Scientist: The target is a DUF3572 domain-containing protein from Alphaproteobacteria: MREQGRARDNGPCMVRPDPAPDPETLALMALAYIAGDSDLLERFLALSGLDLEGLKARAQDPNLLGAILDFLLAHEPDLMAFASHSQVLPESIAAARRKLPGAAIID

The starting binder is an antibody Fv, numbered sequentially along each chain: VH: EVQLVESGGGLVKPGGSLKLSCAASGFTIKKYFMSWVRQTPEKRLEWVAMILPHVDITYYPDSVKGRFTISRDNAKNTLYLQMSSLRSEDTAMYYCARPEYPLRPLYWGQGTLVTVSA VL: DIQMTQSPASQSASLGESVTITCLASQTVLIALAWYQQKPGKSPQLLIYAASKLQDGVPSRFSGSGSGTKFSFKISSLQAEDFVSYYCQQSISPFTTFGGGTKLEIK

Predicted complex (target, then binder):
């Protein structure tokens, strides 16, 4: 166990949540989620400006993976549905986006 | 009733090529994730290809990337695995599978045997 | 790739006993873990998905638990038909992997 500056509350629910998957894995989960819903896929393509061949060519490109997370992060109902489906915190999705290329710096 | 029927297995020499087919019935192949999973003589299960619904985005493990190509013909409702540069370690029973999201195979075919031997 | 380490590779047990099989993932797969049974000459059959949920028609003597990187599969009150092979599978992304398998043999 690593040393920590502050311990969690010692109440009955003293459980550490599992760490989020690495950013590329999380983005691949998101791509699979989007691809499984034809309406969601169409909206992503329309907003990203990609056609199907463009998406296919870049499916493992970290820049595309970042854009996939951007799409979810831009639409709270979609973000919350994906987060619930995948059992990750929405904050973890935002953190993963910042670790992928092409992240906007928002001050 | 979902059915998956593989064919095209056989004996092939190292360096050779083989194309497997999987005829699907009871569902529209375009709308589902589809995969190929092989079982080696040592009984290990190895995923070798995945294709996403609605788009032809494909994924492969490093062990077969560049040598295997998954594809589908939506009009024939048929999945394919084109294998090239075959090696002895590619000897296995090859299963066509339909994963249910989150990508766990629920429906499997009966398998088709591929033997790579000099 | 996410490595799945399944143990033991083989296990002997008697009718009516309980056995536990373990899978360890090299990185978190959250709860995206499934367990399969394979009878000789047959394709694998799904028993447990989402780490702990029984597939429809699976007897309640089968159970699964765990999250993140460590998962357990238990068979209580072993029946004659249970002495076959079992596999775990992580499916957090399209890069899915299987455990090495466990052969369960009658004593």
């Amino acid at each position: 166990m690593r040393e920590q500056g502050r311990a969690r509350d010692n109440g009955p629910c003293m459980v550490r949540p599992d760490p989020a998957p690495d950013p590329e894995t999380l983005a691949l989960m998101a791509l699979a989620y989007i691809a499984g819903d034809s309406d969601l896929l169409e909206r992503f393509l329309a907003l990203s400006g990609l056609d199907l061949e463009g998406l296919k060519a870049r499916a493992q490109d970290p820049n595309l993976l970042g854009a996939i997370l951007d799409f979810l992060l831009a639409h709270e109902p979609d973000l919350m549905a994906f987060a619930s489906h995948s059992q990750v915190l929405p904050e973890s999705i935002a953190a993963a986006r910042r670790k992928l290329p092409g992240a906007a710096i928002i001050d | 009733e979902v059915q998956l029927v593989e064919s095209g297995g056989g004996l092939v020499k190292p360096g050779g090529s083989l194309k497997l087919s999987c005829a699907a019935s009871g569902f529209t192949i375009k709308k589902y994730f589809m995969s190929w999973v092989r079982q080696t003589p040592e009984k290990r299960l190895e995923w070798v290809a995945m294709i996403l619904p609605h788009v032809d985005i494909t994924y492969y493990p490093d062990s077969v990337k560049g040598r295997f190509t998954i594809s589908r013909d939506n009009a024939k409702n048929t999945l394919y695995l084109q294998m090239s540069s075959l090696r002895s370690e590619d000897t296995a029973m090859y299963y066509c599978a339909r994963p249910e999201y989150p990508l766990r195979p629920l429906y499997w075919g009966q398998g088709t045997l591929v033997t790579v031997s000099a | 790739d996410i490595q799945m380490t399944q143990s033991p590779a083989s296990q002997s047990a008697s009718l009516g006993e309980s056995v536990t099989i373990t899978c360890l993932a090299s990185q978190t797969v959250l709860i995206a873990l499934a367990w399969y049974q394979q009878k000789p000459g047959k394709s694998p059959q799904l028993l447990i998905y989402a780490a702990s949920k029984l597939q429809d028609g699976v007897p309640s003597r089968f159970s699964g638990s765990g999250s993140g990187t460590k998962f357990s599969f238990k068979i209580s009150s072993l029946q004659a038909e249970d002495f076959v092979s079992y596999y775990c599978q992580q499916s957090i992304s399209p890069f899915t992997t299987f455990g090495g398998g466990t052969k369960l043999e009658i004593k």

What does the site look like?

Colleague: It is mostly helical, with some flanking loops. The heavy-chain CDR-H2 loop lies against target A35, S38 and the stretch from L52 to Q60, while heavy-chain F33 and Y101 meet target A32. The light-chain loops cover target P21, T25, L28, M29 and Q87. These structures and all the binding effects are model predictions, so experiments might show something different.

Scientist: Would light-chain T28M be a gain or a loss for binding?

Colleague: A predicted loss. This CDR-L1 threonine rests on target P21, whereas methionine finds no lasting partner. The pose also shifts, moving heavy-chain L52, P53 and H54 onto different target residues. The longer side chain may not suit the spot beside the proline.

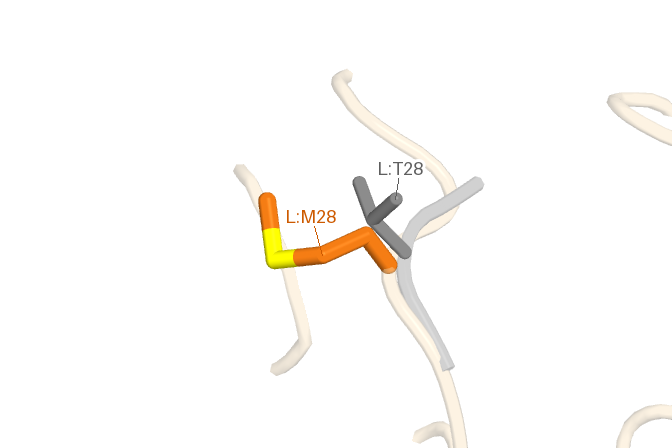
Light-chain T28M, with the old binder laid onto the new pose and no target residue near enough to draw; close-ups show old side chains in gray, new ones in orange and target residues in blue. Here and below, any dashes link polar atoms that lie close in one sampled model; some don't hold up in repeat predictions, and the text doesn't count them.

Scientist: Verdict on heavy-chain F33M?

Colleague: Detrimental, by prediction. The CDR-H1 phenylalanine lies against target A32, which methionine only grazes. CDR-H2 contacts rearrange, and heavy-chain Y101 loses target Y33 and H85. A flat ring probably covers the small alanine better than a flexible chain does.

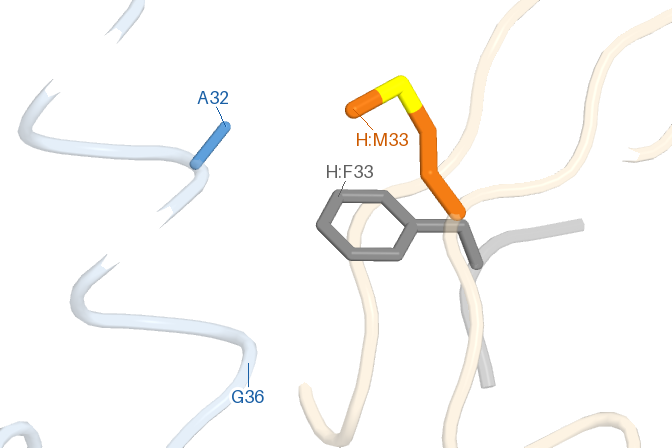
Heavy-chain F33M with target A32 and G36.

Scientist: Is heavy-chain Y59W an upgrade?

Colleague: No, a predicted downgrade. In CDR-H2, tyrosine contacts target L28 and Q60. Tryptophan keeps Q60 but trades L28 for L31 and A59, and heavy-chain P53 comes off target A35. The larger ring's new contacts apparently do not repay those it gives up.

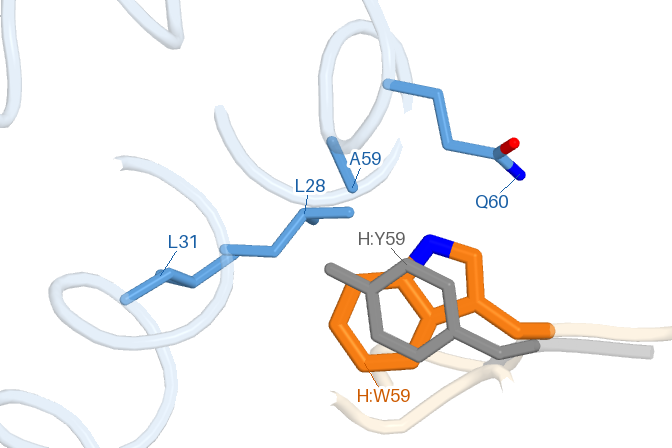
Heavy-chain Y59W with target L28, L31, A59 and Q60.

Scientist: Is heavy-chain D56W an improvement or a regression over the baseline, our best design so far?

Colleague: A large predicted regression. This CDR-H2 aspartate sits against target K56, and with tryptophan the binder cannot be placed reliably. Replacing a small acid beside a lysine with a bulky ring plausibly costs both charge attraction and fit.

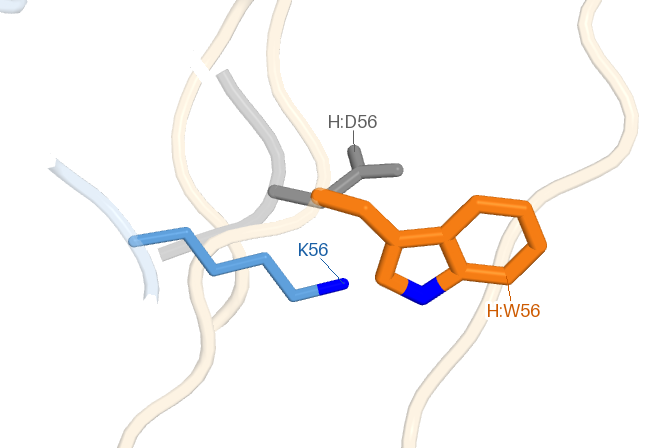
Heavy-chain D56W laid onto the earlier design's pose, with target K56.

Scientist: In which direction does light-chain T28K shift affinity?

Colleague: Downward; predicted affinity drops sharply. Threonine contacts target P21, but the lysine variant has no trustworthy pose to compare. Taken with methionine, this suggests that long side chains are unwelcome here.

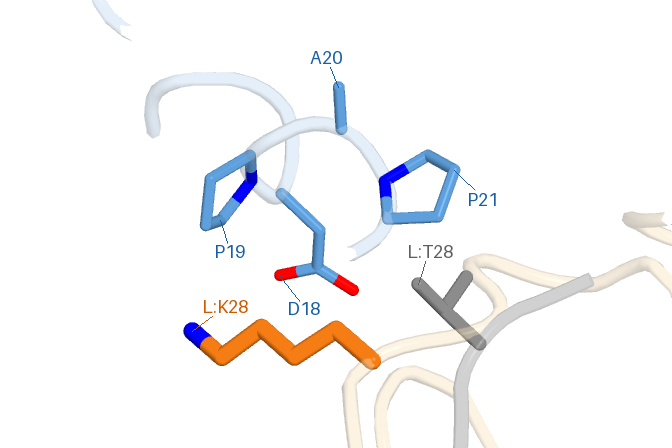
Light-chain T28K with target D18, P19, A20 and P21.

Scientist: With heavy-chain Y101S and light-chain T28S together, is binding diminished or not?

Colleague: Greatly diminished, according to the prediction. The CDR-H3 tyrosine reaches target A32, Y33 and H85, and the threonine meets target P21. The serines remove a ring and a methyl group, and no dependable pose emerges. Lost packing is a reasonable guess, though the trial cannot divide the blame.

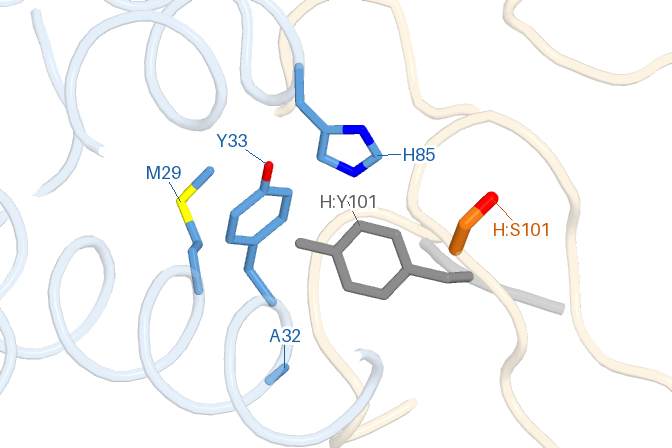
Heavy-chain Y101S laid onto the earlier design's pose, with target M29, A32, Y33 and H85.

Scientist: Would heavy-chain P99Y with light-chain S93T be a gain or a loss?

Colleague: A predicted gain, and both substitutions enter the baseline. In CDR-L3, serine only brushes target L28, while threonine settles against T25 and L28, plausibly through its added methyl group. Heavy-chain position 99, in CDR-H3, has no stable target contact before or after. Replacing a proline could still reshape that loop, so neither substitution earns the credit alone.

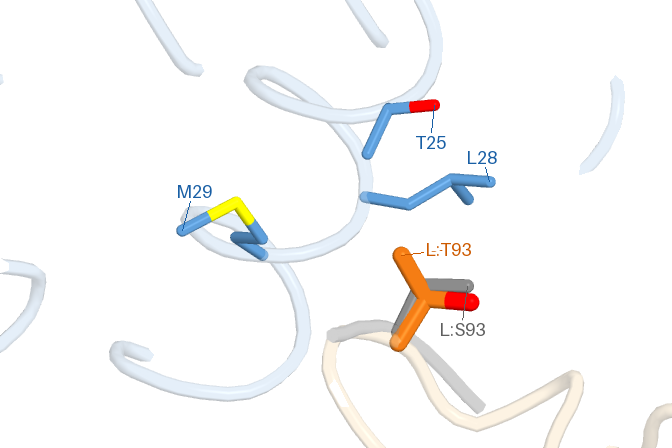
Light-chain S93T with target T25, L28 and M29.

Scientist: Verdict on light-chain Q27S plus T93G?

Colleague: Predicted to be strongly detrimental. Glycine gives up threonine's packing against target T25 and L28, leaving a faint touch on M29. In CDR-L1, serine loses glutamine's marginal contacts with target D22 and T25. Removing the threonine side chain looks the more disruptive change, but it is not tested separately.

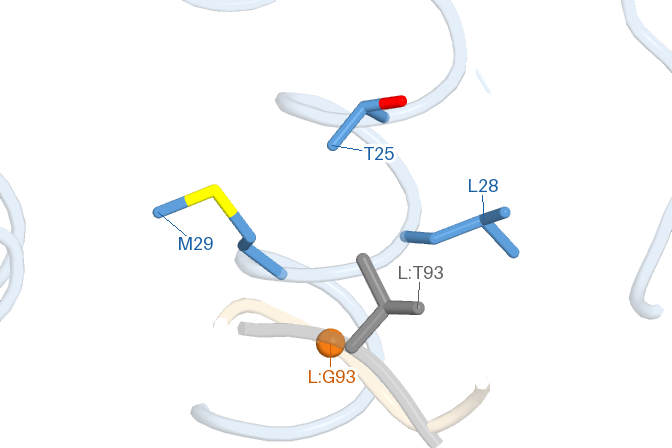
Light-chain T93G with target T25, L28 and M29.

Scientist: Is heavy-chain L52Y with Y101T an upgrade?

Colleague: No, a steep predicted downgrade. In the baseline, the CDR-H2 leucine rests on target A35, and the CDR-H3 tyrosine now only skims target A32 and H85. The variant's placement is uncertain. A ring might crowd the surface at target A35, the shorter threonine might leave a gap, or both.

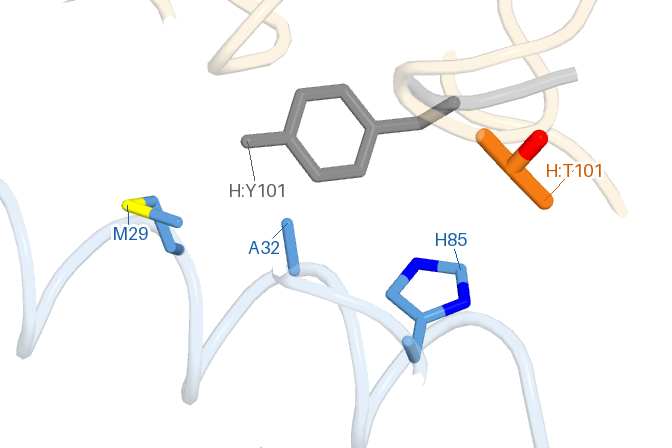
Heavy-chain Y101T laid onto the earlier design's pose, with target M29, A32 and H85.

Scientist: Is heavy-chain D56E with I57D an improvement or a regression?

Colleague: A severe regression in predicted binding. The aspartate meets target K56, while the neighbouring isoleucine nestles among target L31, L55, K56 and A59. The variant yields no reliable pose. Burying an acid in that largely nonpolar patch should be costly, although this trial alone cannot separate the substitutions.

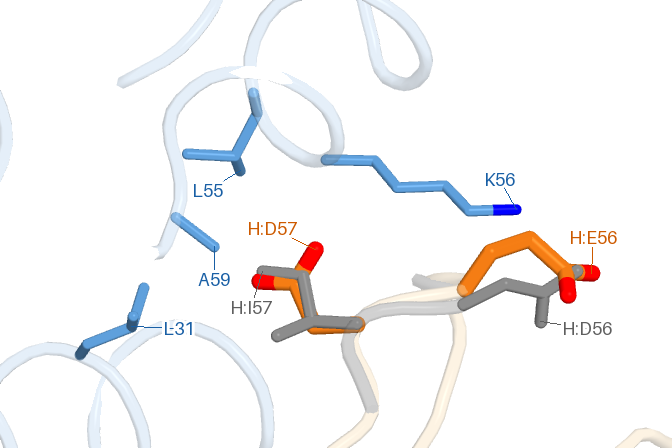
Heavy-chain I57D and D56E laid onto the earlier design's pose, with target L31, L55, K56 and A59.

Scientist: Which way does heavy-chain F33R with L52M move affinity?

Colleague: Downward; a large drop is expected. The phenylalanine and leucine cover target A32 and A35 respectively, and where their replacements sit is unresolved. Alanine side chains offer nothing to balance arginine's charge, which may be the trouble, but methionine could contribute too.

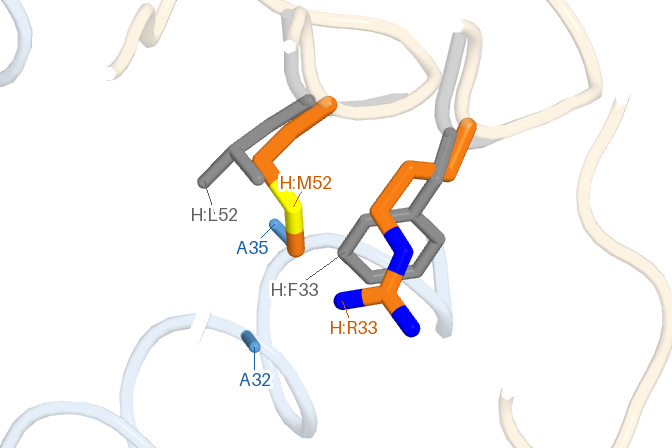
Heavy-chain F33R and L52M laid onto the earlier design's pose, with target A32 and A35.

Scientist: With light-chain I31T, is binding diminished or not?

Colleague: It is predicted to be enhanced, and the substitution joins the baseline. The CDR-L1 isoleucine simply leans on target Q87, whereas threonine hydrogen-bonds to it. Threonine keeps a branched shape and adds a hydroxyl, which likely makes it a better partner for a polar glutamine.

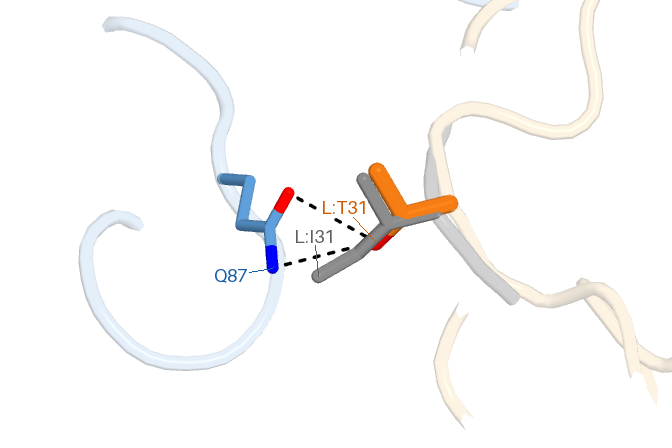
Light-chain I31T with target Q87.

Scientist: Would heavy-chain H54N be a gain or a loss?

Colleague: A gain in modelled binding, and it is carried forward. The CDR-H2 histidine lies against target S38, while asparagine forms a hydrogen bond to the backbone of target A35. Its compact amide seems well sized to reach the main chain, a polar partner available even at a nonpolar residue.

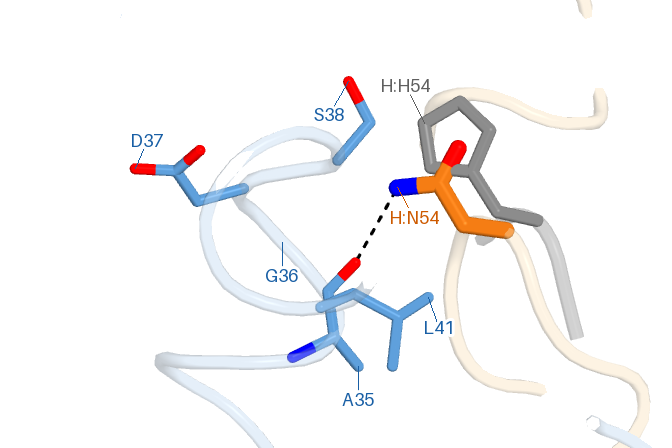
Heavy-chain H54N with target A35, G36, D37, S38 and L41.

Scientist: Verdict on heavy-chain E100I plus L106D?

Colleague: Neutral, by prediction, so the baseline stays. Neither CDR-H3 position holds a persistent target contact before or after, which may be why such large chemical changes have little net effect.

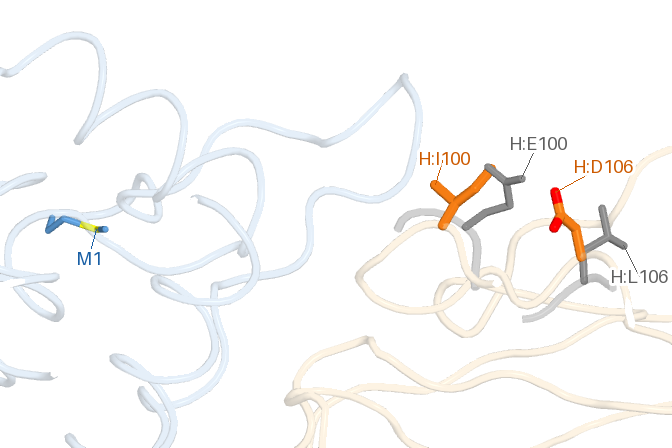
Heavy-chain E100I and L106D with target M1.

Scientist: Is heavy-chain Y59I an upgrade?

Colleague: No, a major predicted downgrade. Isoleucine still contacts target L28 and Q60, but the binder shifts. Heavy-chain N54 loses its backbone hydrogen bond and rests on target G36, heavy-chain L52 moves from target A35 to L31, and heavy-chain V55 leaves target L41. Since tryptophan also fares worse, tyrosine's particular shape may keep CDR-H2 aligned.

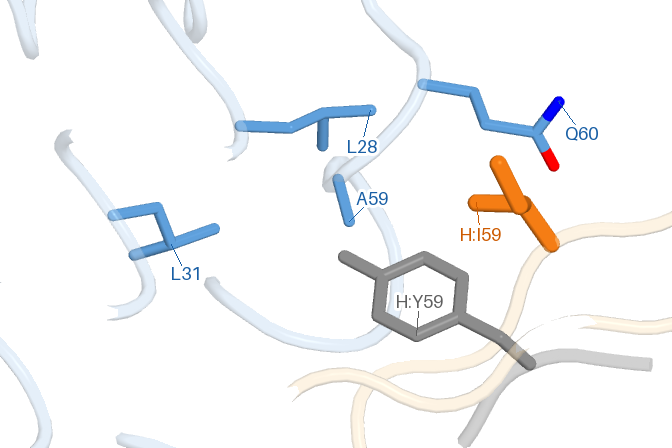
Heavy-chain Y59I with target L28, L31, A59 and Q60.

Scientist: Is heavy-chain D56E alone an improvement or a regression?

Colleague: Neither; it is predicted to perform on par and is not adopted. Glutamate makes lighter contact with target K56 than aspartate does, and heavy-chain P102 loses target H85. Keeping the negative charge without tryptophan's bulk may be enough. This also points to heavy-chain I57D as the main problem in the earlier pair, though the baseline has changed since.

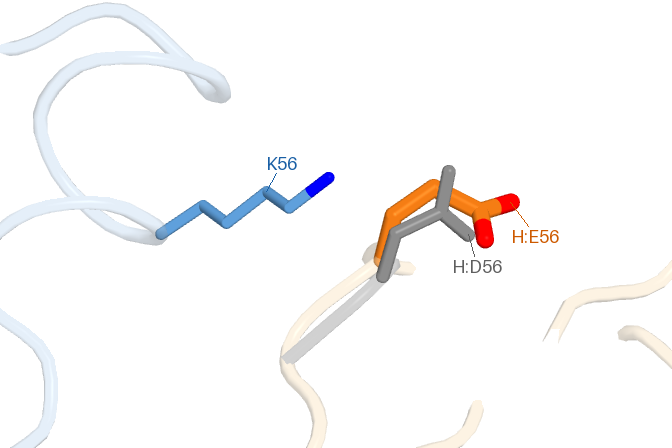
Heavy-chain D56E with target K56.

Scientist: In which direction does heavy-chain L52D shift affinity?

Colleague: Downward; computed affinity falls steeply. Leucine covers target A35, and with aspartate no convincing pose is found. An acid would probably have to shed water there without gaining a charged partner.

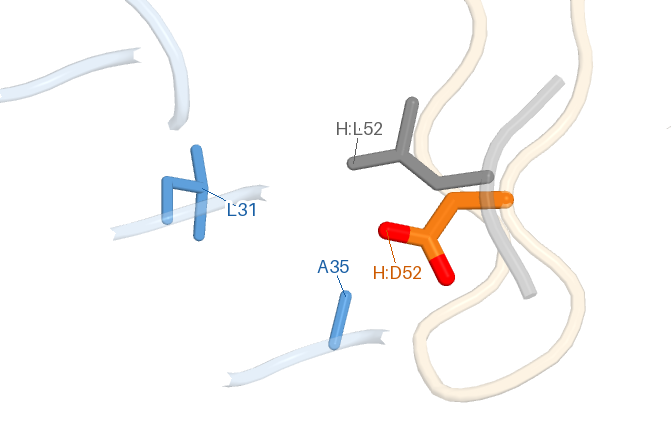
Heavy-chain L52D laid onto the earlier design's pose, with target L31 and A35.

Scientist: Which design is best overall?

Colleague: The one carrying heavy-chain H54N and P99Y with light-chain I31T and S93T. It is predicted to bind far better than the starting design, and its interface is modelled with confidence. Its sequence is: VH: EVQLVESGGGLVKPGGSLKLSCAASGFTIKKYFMSWVRQTPEKRLEWVAMILPNVDITYYPDSVKGRFTISRDNAKNTLYLQMSSLRSEDTAMYYCARYEYPLRPLYWGQGTLVTVSA VL: DIQMTQSPASQSASLGESVTITCLASQTVLTALAWYQQKPGKSPQLLIYAASKLQDGVPSRFSGSGSGTKFSFKISSLQAEDFVSYYCQQSITPFTTFGGGTKLEIK

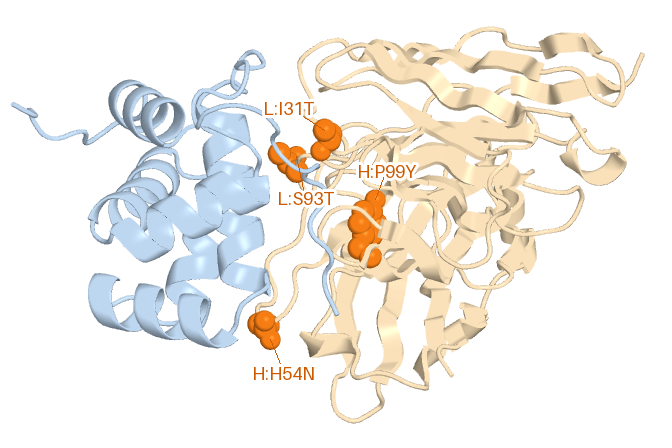
The whole final complex, with the target pale blue, the binder pale orange and side chains that differ from the start as orange spheres.

Scientist: What does this target want from a binder?

Colleague: The predictions favor closely fitted nonpolar side chains over its helices. That means heavy-chain F33 on target A32, heavy-chain L52 and P53 on target A35, heavy-chain I57 against target L31 and L55, and heavy-chain Y59 across target L28 and Q60. Light-chain I92, T93 and F95 extend the packing over target T25, L28 and M29, although the threonine's benefit is seen only together with heavy-chain P99Y.

Around that core, they favor modest polar side chains with specific partners: heavy-chain N54 for the target A35 backbone, light-chain T31 for target Q87, and an acid at heavy-chain position 56 beside target K56. Light-chain T28 stays against target P21, and heavy-chain Y101 hydrogen-bonds to target H85 in the final model.

They argue against charges facing the nonpolar core, long side chains at light-chain position 28, a bulky ring at heavy-chain position 56, and either enlarging or shrinking heavy-chain Y59, where even a substitution that keeps the local contacts can unseat the rest of the loop.